A surface that mixes acidic and basic side chains with aromatic rings, prolines and small polar groups poses an awkward problem: a binder has to strip water from all of them and offer something suitable in return. The site here, on a SUKH superfamily protein from Pseudomonas, is such a surface, built mostly from loops and strands.

The target sequence is: MKFDWSSFGIEQGSSVDTNTISQVEKLLSVSFPKSYLDLVTYSDEASPEISSFPYTNEGTCISEFFSFSPDVAPHTISWYSGAEKPPGLPKKMIPIARDASGYLICLNFNTPSITVEIFDPSSSKTDFVANNFDDFVNLWSE

The starting design is a helical minibinder of 81 residues: GKEERAENIKLLFEVKNKTPPEVVKAAQDVLKKYKDKIAKRGKKLDNKILAESARILRDNPDATAEEIRELVEKLVEEKLQ

This is the structural model for those sequences.
Amino acid sequence: MKFDWSSFGIEQGSSVDTNTISQVEKLLSVSFPKSYLDLVTYSDEASPEISSFPYTNEGTCISEFFSFSPDVAPHTISWYSGAEKPPGLPKKMIPIARDASGYLICLNFNTPSITVEIFDPSSSKTDFVANNFDDFVNLWSE
Amino acid sequence: GKEERAENIKLLFEVKNKTPPEVVKAAQDVLKKYKDKIAKRGKKLDNKILAESARILRDNPDATAEEIRELVEKLVEEKLQ
């Protein structure tokens, strides 16, 4: 699916090139969903104005997407390949964004559809959000 | 910038590991209560509020959940004025 990112209040910004995508996919041994790659090509580290979504009987919204970078540092998606990852975060559960309270919005590459899940670093609890990234973006509302 | 955002996230993880879960949850609940307003104010204010809430937890290691809730709510209300 092709999204109109500007409709969510995401301005075009720094674009992630194909070499960086290949480096990160090789480093993390995953293949990212096309729509997520489209987002980071349009605007890396996006902060959507329209991004409220439900999970469980609650809801939250996206404060920022992390940098799509091979650097192993806390502001990047590659950080979770390092020893300083959040305690209890499963392998191949890749945080791509956070909410205002520091909950981590993740792509779960351990699932066939690459589910979107939310991880609470204080309890290590994970909750289901969406079957894939496209379905996740379709949840975003005011 | 990038270094400031990385340091803010790192501080948050360090504090959460040293703080009772119910106290961390009190701070998280306040931030979630204001999530829409914080997000609409943009990335810089969002990052500042997250970092300052983590510093409140760090600087008040003996505070109760209720005390933390009050401190974080005051922080958020002042920033959103």
């Amino acid at each position: 699916m092709k999204f109109d990112w500007s409709s969510f209040g995401i301005e075009q910004g720094s674009s992630v090139d194909t070499n960086t995508i290949s480096q990160v996919e090789k480093l993390l041994s995953v293949s990212f969903p096309k729509s997520y790659l489209d987002l980071v090509t349009y605007s890396d580290e996006a902060s959507p104005e329209i991004s409220s979504f439900p999970y469980t009987n609650e809801g939250t919204c996206i404060s920022e997407f992390f940098s799509f970078s091979p650097d192993v540092a806390p502001h990047t998606i590659s950080w979770y390949s390092g020893a300083e990852k959040p305690p209890g975060l499963p392998k191949k559960m890749i945080p791509i964004a956070r909410d205002a309270s520091g909950y981590l919005i993740c792509l779960n590459f351990n699932t066939p559809s690459i589910t979107v899940e939310i991880f609470d670093p204080s309890s290590s609890k994970t909750d289901f959000v969406a079957n894939n990234f496209d379905d996740f973006v379709n949840l975003w509302s005011e | 910038g990038k270094e400031e955002r990385a340091e803010n996230i790192k501080l948050l993880f360090e504090v959460k590991n040293k703080t009772p879960p119910e106290v961390v949850k009190a701070a998280q609940d306040v931030l979630k209560k204001y999530k829409d307003k914080i997000a609409k104010r943009g990335k810089k204010l969002d990052n500042k509020i997250l970092a300052e809430s983590a510093r409140i937890l760090r600087d008040n290691p003996d505070a109760t959940a209720e005390e933390i809730r009050e401190l974080v709510e005051k922080l958020v209300e002042e920033k959103l004025q």

Each round tries one or more mutations on the baseline, meaning the best design so far. All structures and binding outcomes here are computed, and none is measured.

The first round makes R5E/N47R, on binder helices 1 and 3. The starting design cannot be placed reliably on the target, so the old residues have no contacts to describe. Relative to the start, the double mutant is predicted to bind far better, and it becomes the baseline. Binder E5 rests on target P74 and hydrogen bonds to H75, while binder R47 forms a salt bridge with target E64 and leans on H75, despite the like charge of target R98 nearby. Both plausibly help anchor the binder, but this round cannot divide the credit.

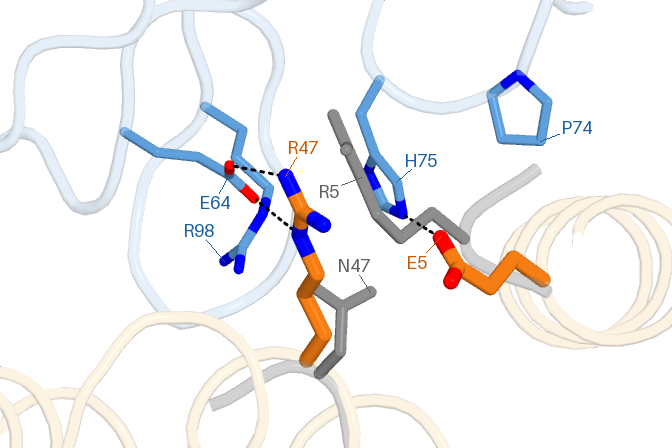
R5E/N47R near target E64, P74, H75 and R98, with the old binder laid onto the new pose, old side chains in gray, new ones in orange and target residues in blue. The close-ups each come from a single predicted structure, whose polar contacts are dashed; the text follows the consensus of the predictions, so the two can differ.

Next, E5N replaces the glutamate that touches target P74 and hydrogen bonds to H75. It is a predicted loss for binding, so E5 stays. Asparagine still meets P74, but the hydrogen bond is gone. A shorter, neutral side chain probably makes a poorer partner for the histidine.

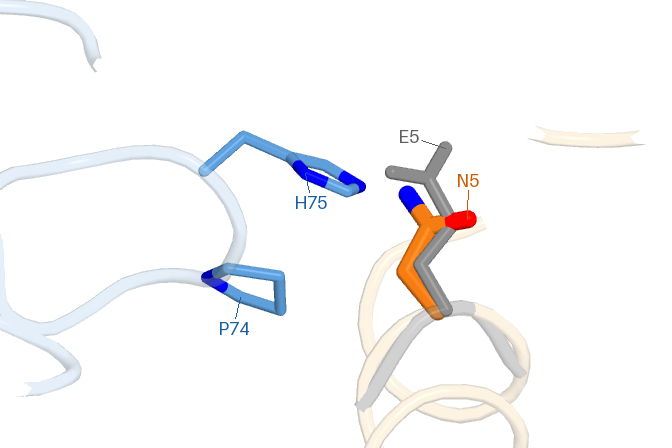
E5N beside target P74 and H75.

One turn along helix 1, I9E changes an isoleucine that lies against target P74, H75 and Y80. Predicted affinity worsens, and I9 is kept. The glutamate touches Y80 and hydrogen bonds to it, but leaves P74 and H75, and binder E5 loses its bond to H75. A polar contact apparently cannot repay the cost of putting a charge among these rings.

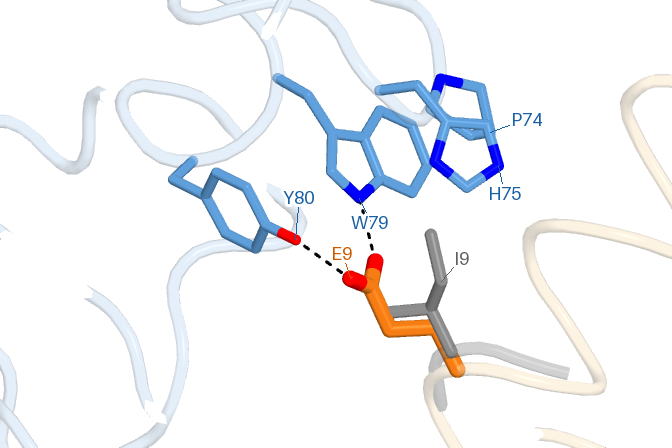
I9E with target P74, H75, W79 and Y80.

Farther along the same helix, K16Y replaces a lysine that hydrogen bonds to the backbone of target S101 and touches S122. Against the baseline, this variant wins on predicted affinity and is carried forward. Tyrosine preserves both interactions and also lies against target P121. Aromatic rings pair well with prolines, which may explain the gain.

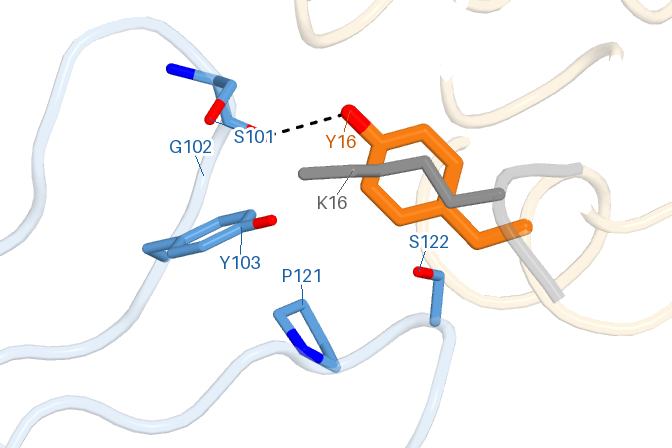
K16Y with target S101, G102, Y103, P121 and S122.

Y16S then puts a small side chain where the tyrosine spans target S101, P121 and S122. With it, modelled binding weakens, and Y16 stays. Serine retains only the S122 contact, and new contacts from binder V24 to target S122 and binder L50 to target G102 do not compensate. A hydroxyl alone seems insufficient without the reach and surface of the ring.

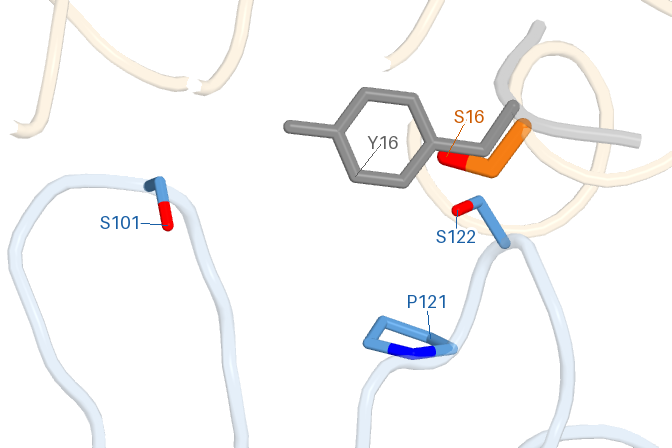
Y16S beside target S101, P121 and S122.

On helix 2, D36K reverses the charge of an aspartate that only grazes target C61. The mutation is expected to improve binding, and it joins the baseline. Lysine just brushes target S52, C61 and E142, while binder N17 gains a hydrogen bond to the backbone of target P121. These light contacts explain little, though a positive charge may be more comfortable than a negative one near E142.

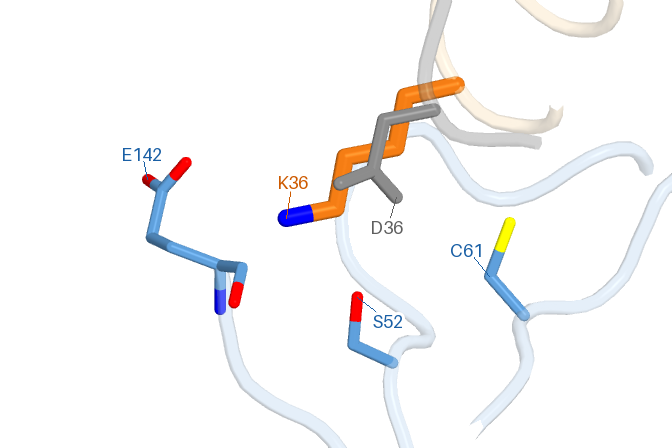
D36K with target S52, C61 and E142.

Back on helix 1, N17K changes the asparagine now bonded to the backbone of target P121. Relative to the baseline, it is predicted to bind about the same, and N17 remains. Lysine hydrogen bonds to target S124 instead, so this may be an even trade, or neither bond may count for much.

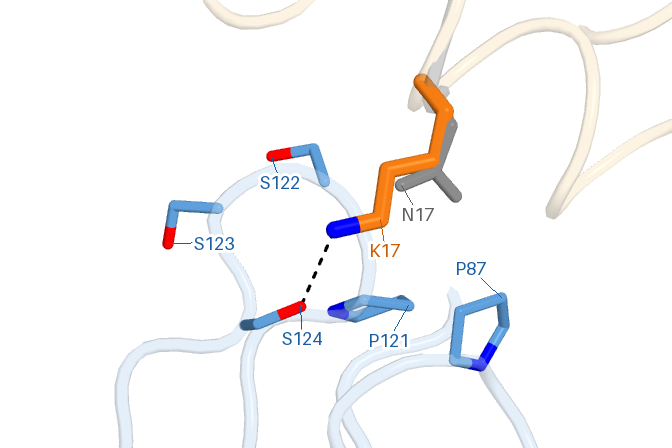
N17K with target P87, P121, S122, S123 and S124.

D46H, on helix 3, replaces an aspartate that hydrogen bonds to target S63 and forms a salt bridge with R98. It is a computed loss for binding and is set aside. Histidine keeps a bond to S63, nestles against S63 and A100, and bonds to the A100 backbone, but the salt bridge disappears. Binder E5, N17 and K43 also give up contacts. Pairing a negative charge with target R98 seems to be worth more than the added local contacts.

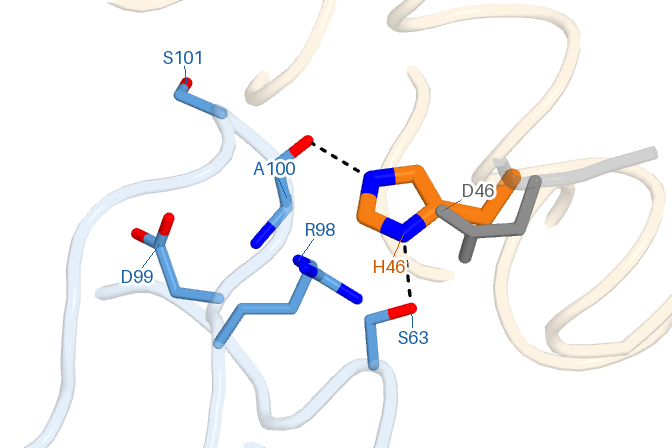
D46H with target S63, R98, D99, A100 and S101.

Next door, R47I swaps out the arginine that pairs with target E64 and leans on H75. Predicted affinity falls sharply, so R47 stays. Isoleucine hardly reaches target E64 or R98, and binder E5 loses its hold on target P74 and H75. New salt bridges, from binder K2 to target E45 and binder K43 to target E64, do not rescue it. The long, charged arginine probably supplies its own salt bridge and also helps keep helix 1 seated.

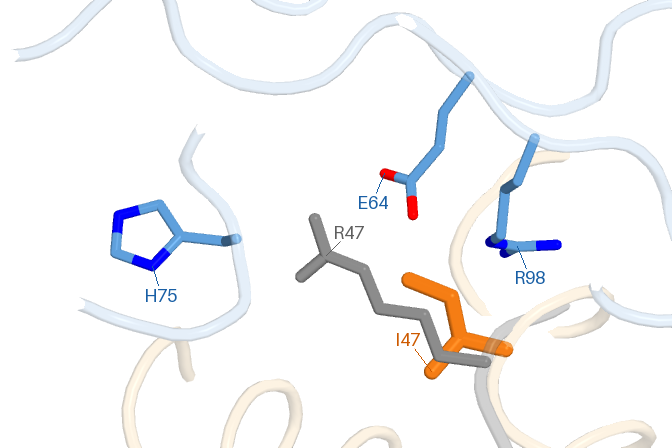
R47I near target E64, H75 and R98.

L50F enlarges a helix 3 leucine that sits against target R98 and S101. Against the baseline, this variant loses heavily on predicted affinity and is dropped. Phenylalanine touches R98 and G102 but leaves S101, and hydrogen bonds vanish from binder N17 to target P121 and binder Q28 to target Y103. The ring may be too bulky for this spot, nudging the neighboring helices out of position.

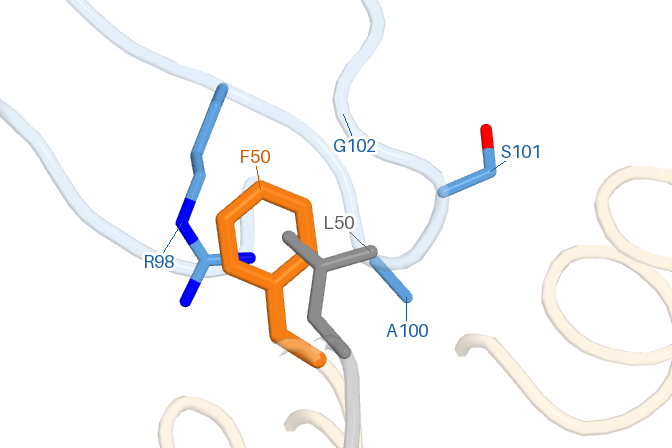
L50F with target R98, A100, S101 and G102.

Also on helix 3, K43H changes a lysine that touches target E45 and E64, making both a salt bridge and a backbone hydrogen bond with E45. With histidine, computed binding weakens, and K43 is retained. The ring still contacts both glutamates but makes neither polar interaction, and binder N17 loses its bond to target P121. Shorter and mostly uncharged, histidine is probably a poor match for this acidic patch.

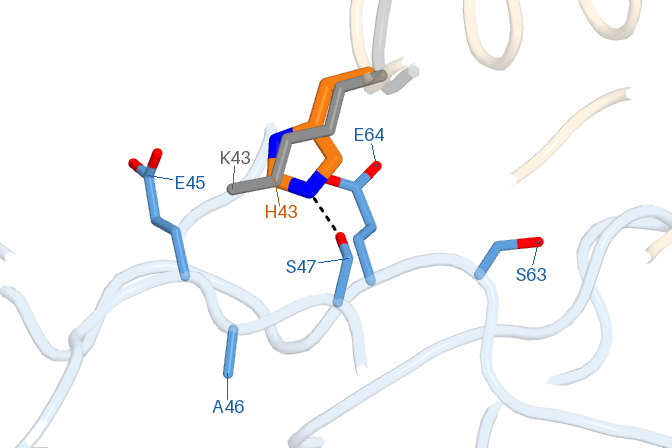
K43H with target E45, A46, S47, S63 and E64.

K35H makes the same substitution on helix 2, where the lysine rests on target T60 and C61. Binding is expected to be essentially untouched, and the baseline stands. Histidine meets the same residues, although binder N17 loses its bond to target P121 and binder K43 loses some contact with target E45. K35 has no salt bridge to the target to give up, which may be why this swap is tolerated.

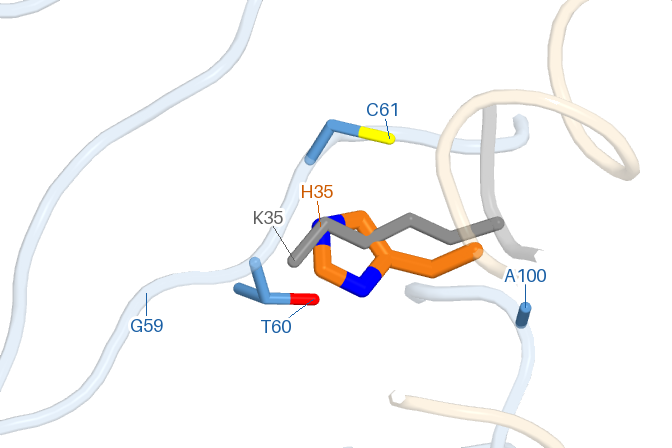
K35H with target G59, T60, C61 and A100.

A6K/L50F changes both the helix 1 alanine that touches target P74 and W79 and the leucine against target R98 and S101. Relative to the baseline, the pair is predicted to bind far worse, and neither is kept. Binder K6 holds the alanine's contacts, and F50 touches target R98, S101 and G102. Binder I9 slips off target H75, and the hydrogen bonds from binder N17 and Q28 vanish again. L50F alone gives a large drop and could account for this one, leaving the effect of A6K unknown.

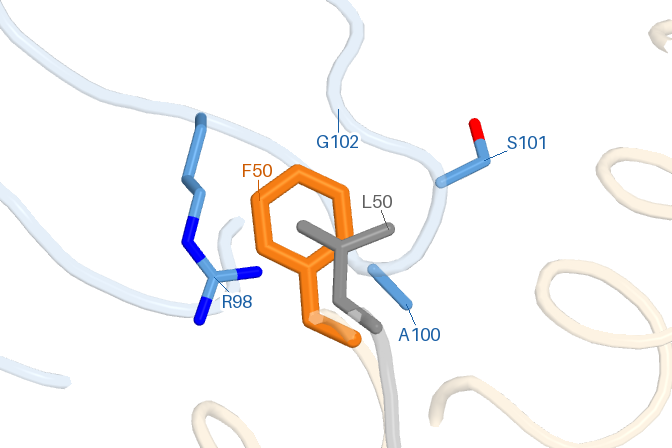
L50F, from the double mutant, with target R98, A100, S101 and G102.

E5G removes the side chain that now lies against target P74 and H75 and hydrogen bonds to the histidine. It is a modelled loss for binding, so E5 stays again. Glycine only skims P74. Binder I9 loses target H75 and binder N17 its bond to target P121, while binder K2 picks up target A73. As with asparagine, the missing bond to H75 is a likely cause, and glycine may also loosen the helix.

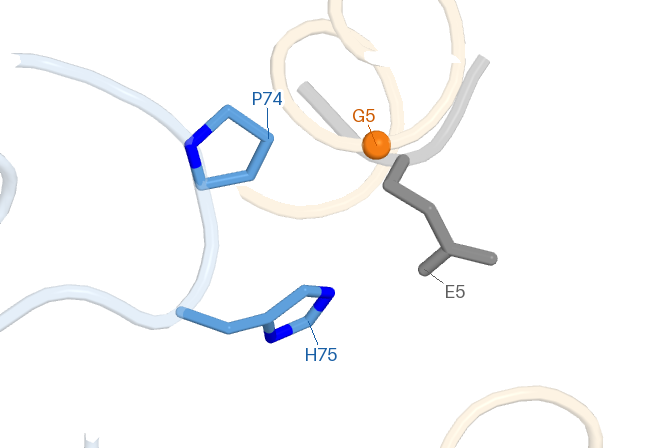
E5G beside target P74 and H75.

F13W enlarges the helix 1 ring that sits among target Y80, P86 and P121. Predicted affinity is roughly maintained, and F13 remains. Tryptophan keeps those contacts, adds target E84 and L104, and hydrogen bonds to the E84 backbone. Binder N17 and I38 also gain contacts with target P87 and A100, respectively. However, binder K10 loses its contact with target W79 and its salt bridge with E84, so the gains and losses may cancel.

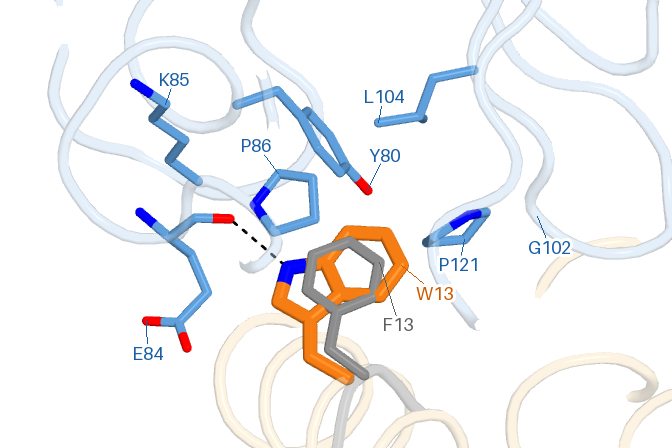
F13W with target Y80, E84, P86, L104 and P121.

K35G strips away the helix 2 side chain that rests on target T60 and C61. Against the baseline, this variant wins on predicted affinity and is adopted. Glycine makes only glancing contact with target C61 and A100, so the contacts do not explain the gain. Since lysine and histidine perform alike here, one possibility is that removing bulk lets the helix settle more comfortably.

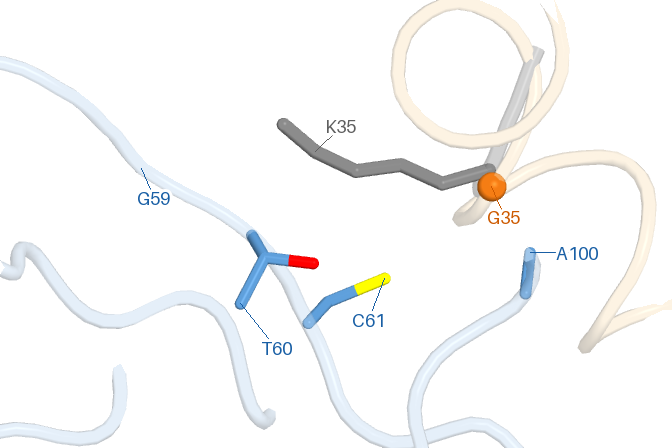
K35G with target G59, T60, C61 and A100.

The best design of the series is therefore R5E/K16Y/K35G/D36K/N47R. It has a confidently modelled interface and is predicted to bind far better than the start.

Its sequence is: GKEEEAENIKLLFEVYNKTPPEVVKAAQDVLKKYGKKIAKRGKKLDRKILAESARILRDNPDATAEEIRELVEKLVEEKLQ

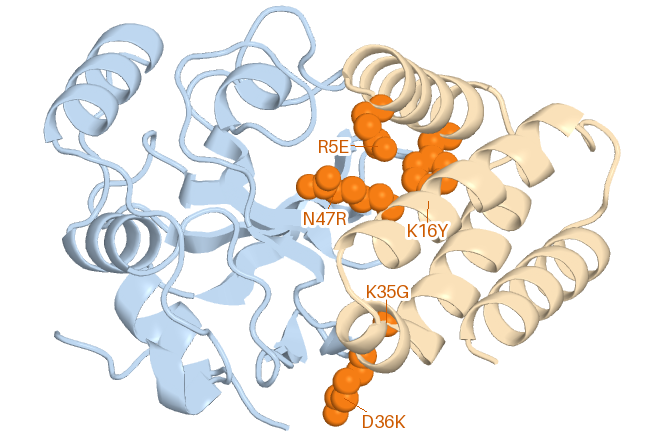
The whole final complex, with the target in pale blue, the binder in pale orange and the side chains that differ from the start as orange spheres.

So what does this target want? Along binder helix 1, the predictions favor side chains that cover the target's rings and prolines: a hydrophobic I9 against P74, H75, W79 and Y80, phenylalanine or tryptophan at position 13, and a tyrosine at 16 that reaches both P121 and the S101 backbone. At position 5 they favor glutamate, which hydrogen bonds to target H75.

On helix 3 they favor matched charges, with binder K43, D46 and R47 facing target E45, R98 and E64, respectively, and a leucine at position 50. On helix 2 they favor glycine at 35 and lysine at 36, for less certain reasons. That helix also offers Q28 to target Y103, D120 and S122, L31 to target A100 and S101, and K32 to target Y55 and D99, though no round tests those positions.

The changes to avoid, by these predictions, are an acid at binder position 9, short side chains at 5 or 16, a bulky ring at 50, and substitutions that give up the helix 3 salt bridges, even when they bring new contacts in exchange.